Target, a bacterial LysM domain-containing protein: MTDNTQFGIYLNSQQGLVVRITSTYWIPESPEWIYVTAESNATLVEIRQIAKRNSLVDDPDAITWGRIPMKDEDKDT

Starting antibody Fv, with each chain numbered sequentially: VH: QVQLQQSGAELVRPGTSVKVSCKASGYTFTRSRIEWIKQRPGQGLEWIGVIYPSSGETNYNEKFRVKATLTADKSSSTAYMQLSSLTSDDSAVYFCARGTNFYWGQGTLVTVSA VL: DIVMTQAAPSVPVTPGESVSISCRSSKSLSDNPYIQSLFWFLQRPGQSPQVLIYRASFRHSGVPDRFSGSGSGTAFTLRISRVEAEDVGVYYCMQALDGTWTFGSGTRLEIK

The two are predicted to dock like this:
């Protein structure tokens, strides 16, 4: 698990959104997605502190949870 | 388009002070920090310090804590660096840079001449 | 305080050859094992520095893929394959942990 970057918290540096990845259903692949931690229970406070310390985004305090794509629901987008 | 436009070259005498400006455009000034960097002729880069424009908080390289004072004016989207008690060792190009995306200003030459 | 060391002050190169530039930190730049707070800049003659590499290994937009960064912890390398005349300048590594910046001393790339 520690050598595998599939599961944990990913941050989209362009949008300031984080997602929690706990399965192989969808894995962020964009260069803009930064693997932040394997600790799936990390809080927004902890994630924002990591982003601030490492200069990962312009506004760490605006980081919030994003949504994983949902395959089972057909949504008009 | 992110831009940092610095004030023009300065020719000043030892023992005086100088204030360099760094005007930001193309992004929200209060949402990113501004770094200041010194480069003497033919020399490497030295970090002076950082200012967070939203709060006015600063953090300085210990070497520059007495020499440099960083301020920001939110209404004009401009960061300032004041250098005090100038000596010939202060002759350098000074850069401002946006810390999160590493956009650099064009630099301001300060020449301290007796 | 973190000390950043670039052991080679200059490297002469023939166009078309490859070169590696090393950078070491006195302290680990990993906030955690997944993030390296190490950056590479190029300063061409008469210009401001420009960022090449983020977080040890991620190229800035528009940087050719012949530039690559690697390393973790305390030891980092910038590799430039098929060097071109436009690559001439001084290469700096920099750490950005905890809201402070520390530059390496720079490595000048010169055409023979």
């Amino acid at each position: 698990m520690t050598d595998n970057t599939q599961f944990g918290i990913y941050l989209n540096s362009q949008q300031g959104l984080v997602v929690r990845i706990t399965s192989t259903y969808w894995i962020p692949e964009s260069p803009e997605w930064i693997y932040v931690t394997a600790e799936s229970n990390a809080t927004l406070v902890e994630i924002r502190q990591i982003a601030k310390r490492n200069s990962l985004v312009d506004d760490p305090d605006a980081i919030t949870w994003g949504r994983i794509p949902m395959k089972d629901e057909d949504k008009d987008t | 388009q992110v831009q940092l436009q610095q004030s023009g070259a300065e020719l000043v005498r030892p023992g005086t002070s100088v204030k360099v400006s760094c005007k930001a455009s193309g992004y929200t000034f209060t949402r990113s920090r501004i770094e200041w960097i010194k480069q003497r002729p033919g020399q490497g880069l030295e970090w002076i310090g950082v200012i967070y424009p939203s709060s006015g908080e600063t953090n300085y390289n210990e070497k520059f804590r007495v020499k440099a004072t960083l301020t920001a004016d939110k209404s004009s989207s401009t960061a300032y660096m004041q250098l005090s008690s100038l000596t010939s060792d202060d002759s350098a190009v000074y850069f401002c840079a946006r810390g999160t995306n590493f956009y650099w200003g064009q630099g301001t030459l300060v020449t301290v001449s007796a | 305080d973190i000390v950043m060391t670039q052991a080679a002050p200059s490297v002469p190169v023939t166009p078309g050859e490859s070169v590696s530039i090393s950078c070491r930190s006195s302290k680990s730049l990993s906030d955690n094992p997944y993030i390296q707070s190490l950056f590479w800049f190029l300063q061409r003659p008469g210009q401001s520095p420009q960022v090449l590499i983020y977080r040890a290994s991620f190229r800035h937009s528009g940087v050719p893929d012949r530039f690559s960064g690697s390393g973790s912890g305390t030891a980092f390398t910038l590799r430039i394959s098929r060097v071109e005349a436009e690559d001439v300048g001084v290469y700096y590594c920099m750490q950005a942990l905890d809201g402070t910046w520390t530059f390496g001393s720079g490595t000048r790339l010169e055409i023979k």

Nothing here was measured in an experiment; all structures and binding effects are computational predictions.

## Light-chain Tyr34 to Asn

Mutating light-chain Tyr34 to Asn gave a poorer predicted binder than the starting design, which remained the template. In CDR-L1, the tyrosine had packed against target Tyr35 and Thr37, both in a strand. The mutant could not be placed on the target with confidence, so its contacts are unknown. A short polar amide probably could not replace the broad surface of the ring.

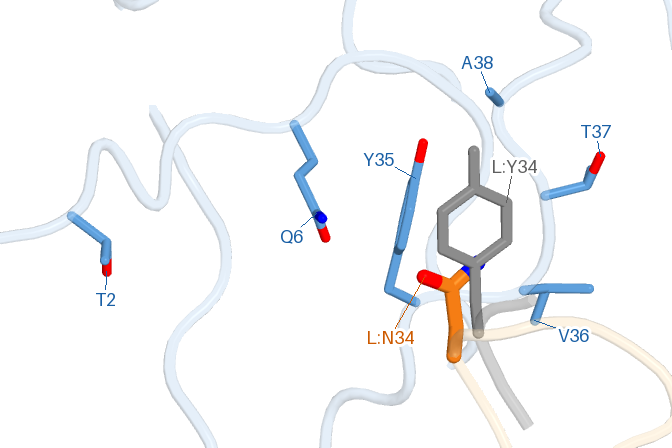
Light-chain Tyr34 to Asn near target Tyr35, Val36 and Thr37, with the old side chain gray, the new one orange and target residues blue. Only one of the repeated predictions is pictured each time, with dashes for its possible hydrogen bonds; the text follows the consensus of the predictions, so the two can differ.

## Light-chain Tyr34 to Thr

With light-chain Tyr34 changed to Thr, predicted affinity decreased, and the template was kept. Again no reliable binding pose emerged. Threonine has a hydroxyl and a little nonpolar surface, but it may be too short to cover target Tyr35 and Thr37 as the tyrosine had.

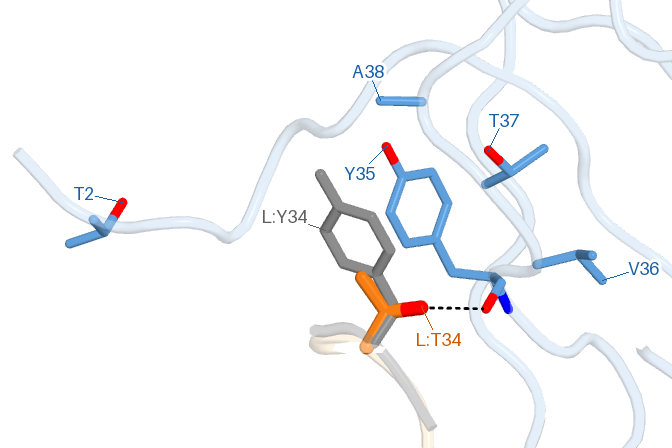
Light-chain Tyr34 to Thr beside target Tyr35, Val36 and Thr37.

## Light-chain Tyr34 to Gly

Light-chain Tyr34 to Gly was predicted to be severely damaging and was discarded. Its placement on the target was also uncertain. Glycine removes the side chain and can loosen a loop, which may explain why it fared worse than Asn or Thr. Together, these mutants suggested that the ring's packing against the target strand helped anchor the antibody.

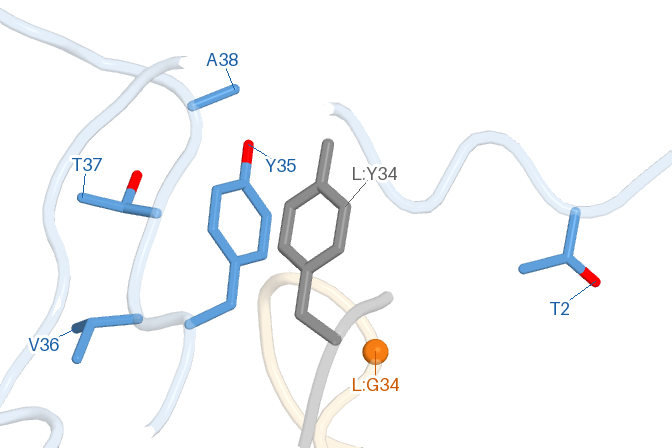
Light-chain Tyr34 to Gly, shown with target Tyr35, Val36 and Thr37.

## Light-chain Asp31 to Gly

Light-chain Asp31 to Gly left predicted affinity about the same, and the template did not change. This CDR-L1 aspartate had packed against Arg53, in a target helix, and formed a salt bridge with it. Glycine instead hydrogen-bonded to Arg53 through its own backbone. Either that bond compensated or the salt bridge had contributed little, as is common for charge pairs that compete with water.

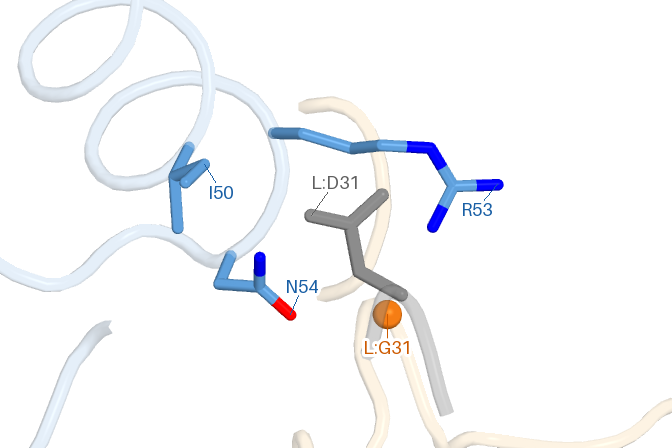
Light-chain Asp31 to Gly near target Ile50, Arg53 and Asn54.

## Light-chain Ile35 to Val

Shortening light-chain Ile35 to Val was predicted to be tolerated, but offered no gain and was not adopted. In CDR-L1, isoleucine had rested against target Asn54 and Leu56, whereas valine lay against Val36 and Asn54 in a shifted pose.

Heavy-chain Thr100 lost its hydrogen bond to target Asp58. In exchange, the heavy-chain Ser32 backbone bonded to Asp58, heavy-chain Tyr52 packed against it, and heavy-chain Arg33 bonded to the target Ser55 backbone. The interface appeared to absorb the smaller branched side chain by rearranging.

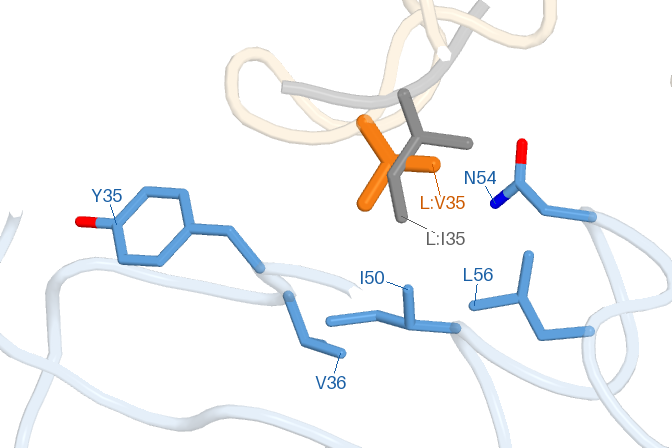
Light-chain Ile35 to Val among target Val36, Asn54 and Leu56.

## Light-chain Leu97 to Ala

The mutation of light-chain Leu97 to Ala was predicted to be advantageous, and this mutant became the template. Both leucine and alanine at this CDR-L3 position only grazed target Arg53 and Asn54, so the local contacts do not explain the gain.

Next door, light-chain Asp98 lost its salt bridge and backbone hydrogen bond to target Arg53. Heavy-chain Arg33 gained packing against target Ser55, and heavy-chain Tyr52 against Pro60, although heavy-chain Glu57 came near the like-charged target Asp61. Removing bulk may have let the heavy chain settle more favorably.

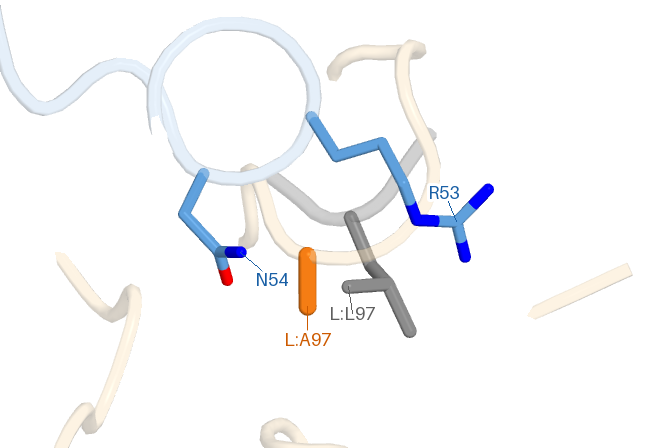
Light-chain Leu97 to Ala next to target Arg53 and Asn54.

## Heavy-chain Tyr52 to Leu and Arg98 to Trp

When heavy-chain Tyr52 to Leu was combined with heavy-chain Arg98 to Trp, the modelled interaction got weaker, and neither mutation was kept. Tyr52, in CDR-H2, had packed against target Lys52 and Pro60, while Arg98, in CDR-H3, had formed a salt bridge with target Asp58. Both replacements merely brushed Asp58, and new packing there by heavy-chain Arg33 did not make up the difference. The lost ring, the lost charge or both could have been responsible.

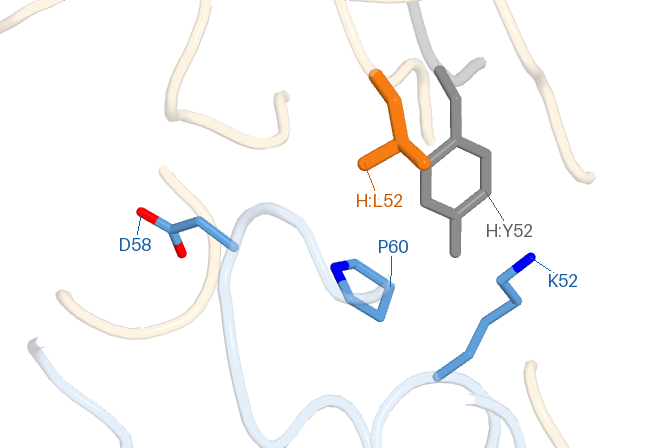
Heavy-chain Tyr52 to Leu with target Lys52, Asp58 and Pro60.

## Heavy-chain Ile34 to Phe

Changing heavy-chain Ile34 to Phe produced a better predicted binder, which took over as the template. Neither residue at this CDR-H1 position made a persistent contact with the target, but the adjacent heavy-chain Arg33 gained packing against target Asp58. Any benefit was probably indirect, perhaps through the larger ring altering how the loop was supported.

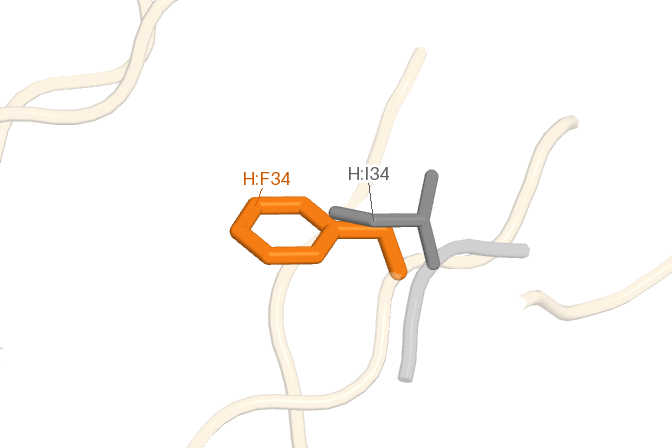
Heavy-chain Ile34 to Phe, with no target residue near enough to be drawn.

## Heavy-chain Tyr52 to Arg and light-chain Asn32 to Gln

Pairing heavy-chain Tyr52 to Arg with light-chain Asn32 to Gln sharply decreased predicted affinity, so the template stood. Tyr52 had lain against target Pro60, and Asn32, in CDR-L1, had hydrogen-bonded to the backbone of target Val36. No dependable pose was found for the mutant. Flexible, charged arginine may cover proline less well than a ring, and the longer glutamine may misplace its amide, but the effects could not be separated.

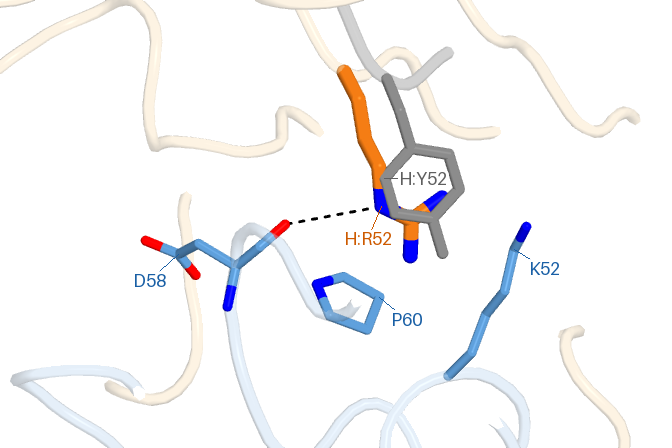
Heavy-chain Tyr52 to Arg near target Lys52, Asp58 and Pro60.

## Heavy-chain Gly99 to Ala

Heavy-chain Gly99 to Ala was predicted to be damaging and was dropped. This CDR-H3 glycine had made only glancing contact with target Asp58, and alanine added a similarly faint one with Ser55. Elsewhere, light-chain Arg55 lost its hydrogen bond to the target Pro31 backbone, and light-chain Phe58 lost its packing against that proline. The added methyl group may have changed the loop's shape or the antibody's seating enough to disturb CDR-L2.

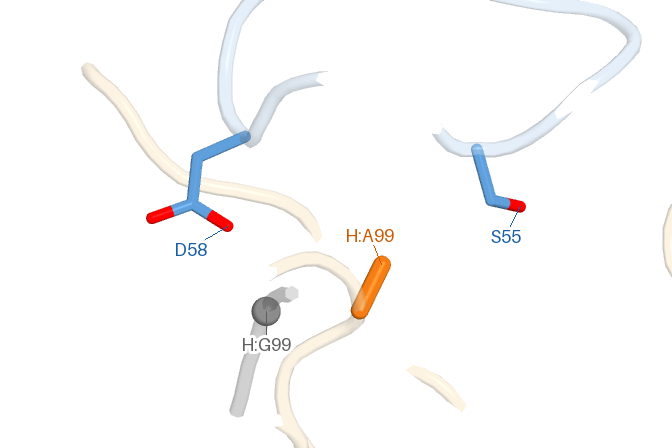
Heavy-chain Gly99 to Ala beside target Ser55 and Asp58.

## Heavy-chain Tyr52 to Leu

On its own, heavy-chain Tyr52 to Leu gave a much poorer predicted binder and was not retained. The tyrosine's packing against target Pro60 disappeared, and leucine found no lasting contact. Light-chain Trp101 also lost its hydrogen bond to target Ser55. Aromatic faces pack well against proline rings, and hydrophobicity alone seemed insufficient here. This mutation could have contributed to the earlier loss alongside heavy-chain Arg98 to Trp, although that template was different.

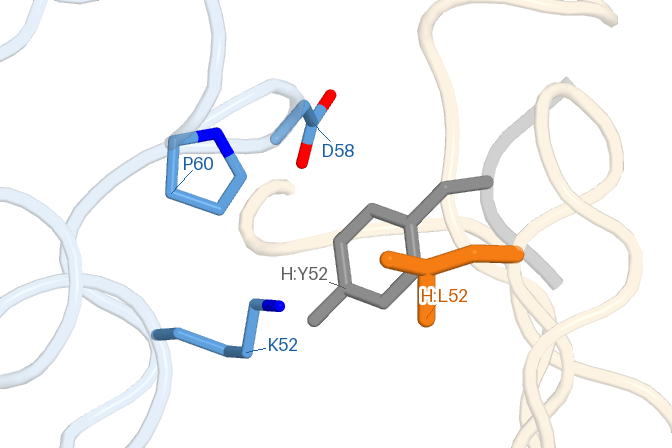
Heavy-chain Tyr52 to Leu, drawn with target Lys52, Asp58 and Pro60.

## Heavy-chain Glu57 to Tyr and light-chain Ala97 to Gln

With heavy-chain Glu57 to Tyr and light-chain Ala97 to Gln together, the modelled interaction got much weaker, and both were set aside. Glu57, in CDR-H2, had formed a salt bridge with target Lys52 while sitting near Asp61. In this template, the Ala97 backbone had hydrogen-bonded to target Arg53. The mutant's pose was too uncertain to interpret. Losing the acid or restoring bulk at light-chain position 97 might each have hurt, but neither mutation was tested alone.

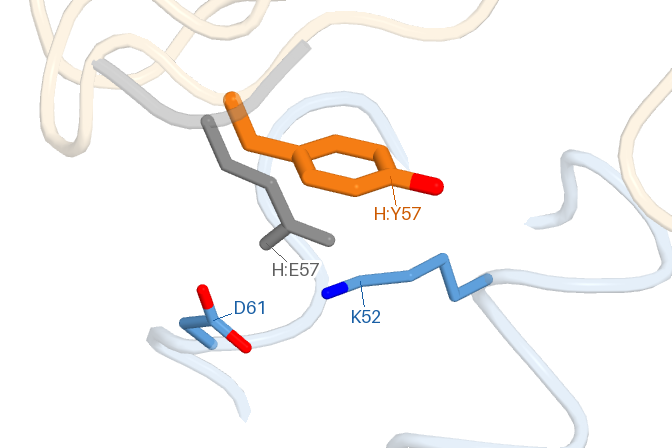
Heavy-chain Glu57 to Tyr near target Lys52 and Asp61.

## Heavy-chain Arg98 to Ser and Thr100 to Val

Introducing heavy-chain Arg98 to Ser with heavy-chain Thr100 to Val increased predicted affinity, making this mutant the template. By then Arg98 was only skimming target Asp58, so little was lost when serine made no stable contact. Val100, also in CDR-H3, kept threonine's packing against target Val57 and its backbone hydrogen bond to Asp58, while giving up the side-chain bond to Asp58 and packing against Ser55.

Heavy-chain Arg33 traded a hydrogen bond to target Ser55 and packing against Asp58 for a bond to the Val57 backbone. Heavy-chain Asn101 gained a hydrogen bond to target Gln14. A nonpolar valine plausibly suits target Val57, but the gain can be credited only to the pair.

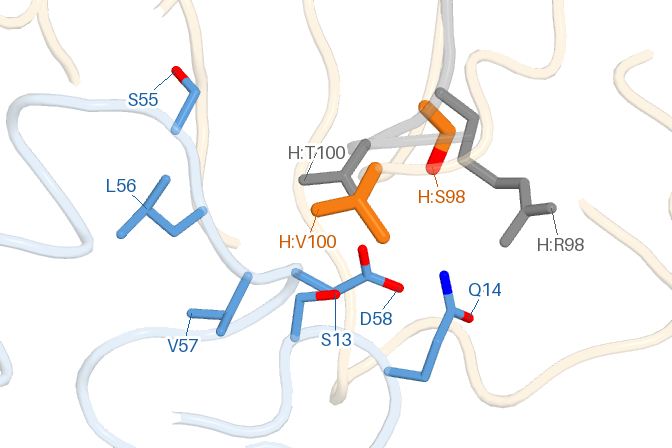
Heavy-chain Thr100 to Val and Arg98 to Ser, with target Gln14, Ser55, Val57 and Asp58.

## Heavy-chain Glu57 to Asp

Heavy-chain Glu57 to Asp was predicted to be neutral, and glutamate stayed in the template. The shorter acid kept both the salt bridge to target Lys52 and the potentially repulsive approach to Asp61, while heavy-chain Tyr52 gained packing against Lys52. With the charge preserved, side-chain length seemed to matter little.

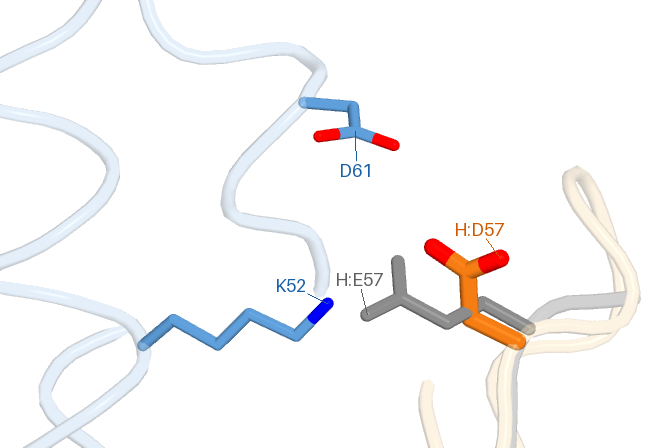
Heavy-chain Glu57 to Asp alongside target Lys52 and Asp61.

## Light-chain Gly99 to Tyr

Predicted affinity was essentially unchanged by light-chain Gly99 to Tyr, which was not carried forward. Tyrosine kept this CDR-L3 position's backbone-to-backbone hydrogen bond with target Arg53, packed against Lys52 and Arg53, and hydrogen-bonded to Gln49. Light-chain Asp98 recovered its salt bridge to target Arg53, and heavy-chain Val100 packed against target Leu56. Why these additions brought no gain is unclear, though immobilizing flexible polar side chains and stripping their water can offset new contacts.

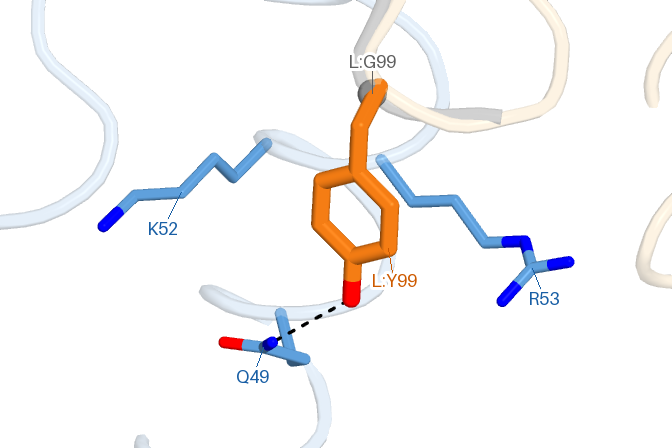
Light-chain Gly99 to Tyr with target Gln49, Lys52 and Arg53.

## Light-chain Arg55 to Phe

Replacing light-chain Arg55 with Phe was predicted to be highly damaging, and the template was retained. This CDR-L2 arginine had packed against target Ile34 and hydrogen-bonded to the backbone of Pro31. Phenylalanine packed against Ile34 and Leu56, and light-chain Tyr34 gained contact with target Gln6. However, a phenyl ring cannot donate a hydrogen bond to the proline's carbonyl, and the extra packing apparently did not compensate.

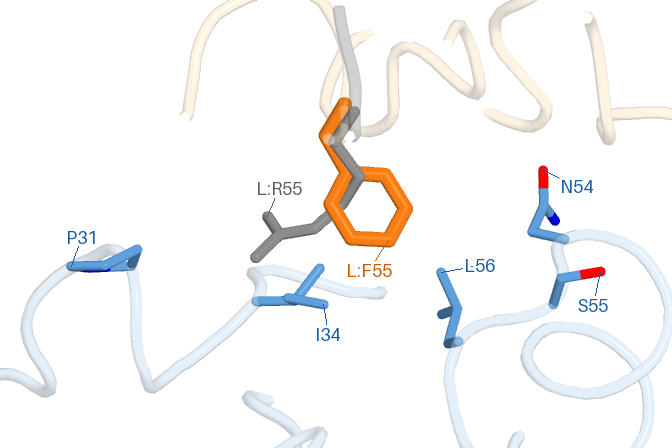
Light-chain Arg55 to Phe near target Pro31, Ile34 and Leu56.

## Heavy-chain Ser54 to Thr

Heavy-chain Ser54 to Thr was predicted to be tolerated without benefit, so the template stayed as it was. Both residues at this CDR-H2 position made only marginal contact with target Asp59. At the edge of the interface, an extra methyl group probably had little to engage or obstruct.

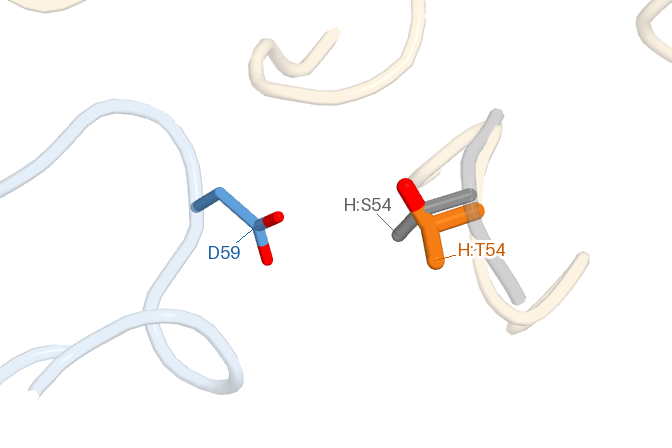
Heavy-chain Ser54 to Thr beside target Asp59.

## Light-chain Arg55 to Ala

For light-chain Arg55 to Ala, predicted affinity decreased steeply, and the mutation was not kept. Alanine lost both the packing against target Ile34 and the hydrogen bond to Pro31. Light-chain Ile35 gained packing against target Val36, and light-chain Ser37 against Asn54. Light-chain Tyr54 even took over hydrogen bonding to the Pro31 backbone, without rescuing the mutant. Together with the Phe result, this suggested that arginine's combination of reach, packing and a charged, hydrogen-donating tip mattered.

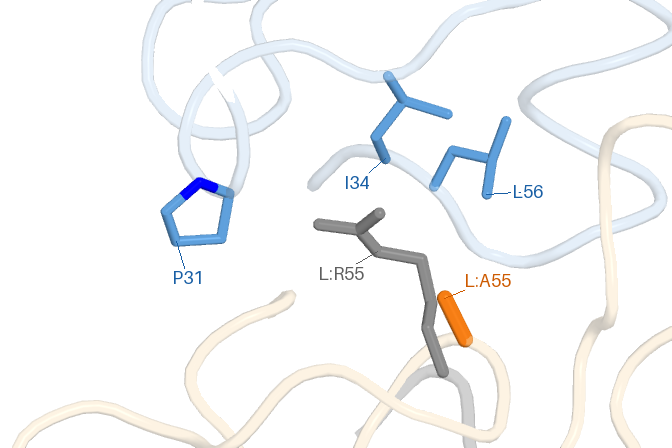
Light-chain Arg55 to Ala, shown with target Pro31, Ile34 and Leu56.

## Final design

The best design carried light-chain Leu97 to Ala and heavy-chain Ile34 to Phe, Arg98 to Ser and Thr100 to Val. It was a much better predicted binder than the starting antibody, although confidence in its modelled interface was only moderate.

Final sequence: VH: QVQLQQSGAELVRPGTSVKVSCKASGYTFTRSRFEWIKQRPGQGLEWIGVIYPSSGETNYNEKFRVKATLTADKSSSTAYMQLSSLTSDDSAVYFCASGVNFYWGQGTLVTVSA VL: DIVMTQAAPSVPVTPGESVSISCRSSKSLSDNPYIQSLFWFLQRPGQSPQVLIYRASFRHSGVPDRFSGSGSGTAFTLRISRVEAEDVGVYYCMQAADGTWTFGSGTRLEIK

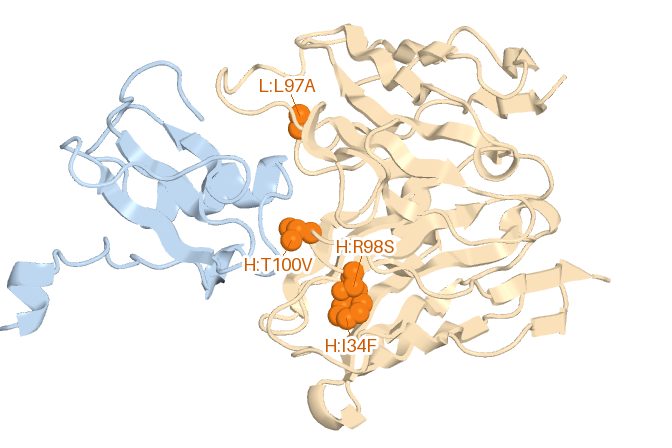
The final complex, with the target pale blue, the binder pale orange and side chains that differ from the start as orange spheres.

## What the predictions favor against this target

The predictions most clearly favored keeping light-chain Tyr34 against target Tyr35 and Thr37, heavy-chain Tyr52 against target Pro60, and light-chain Arg55 between target Pro31 and Ile34. These sites appeared to need broad rings at the tyrosine positions and a long hydrogen-bond donor at the arginine, though other aromatics were not tried in place of either tyrosine.

Around these anchors, the models supported a branched nonpolar residue at light-chain 35 near target Asn54 and an acid at heavy-chain 57 facing target Lys52. They also favored heavy-chain Val100 against target Val57, tested only together with heavy-chain Ser98. Light-chain Asn32, Ser37 and Trp101 and heavy-chain Arg33 and Asn101 supplied hydrogen bonds, and light-chain Tyr54 and Phe58 covered target Pro31, but none was mutated alone. Away from close contact, a small Ala at light-chain 97 and a larger Phe at heavy-chain 34 were preferred, probably for how they positioned neighboring residues.

The predictions argued against shrinking the tyrosines, replacing light-chain Arg55 with a nonpolar residue, or enlarging heavy-chain Gly99. They gave little reason to chase contacts around target Arg53, where neither removing a salt bridge nor adding packing appreciably changed predicted affinity.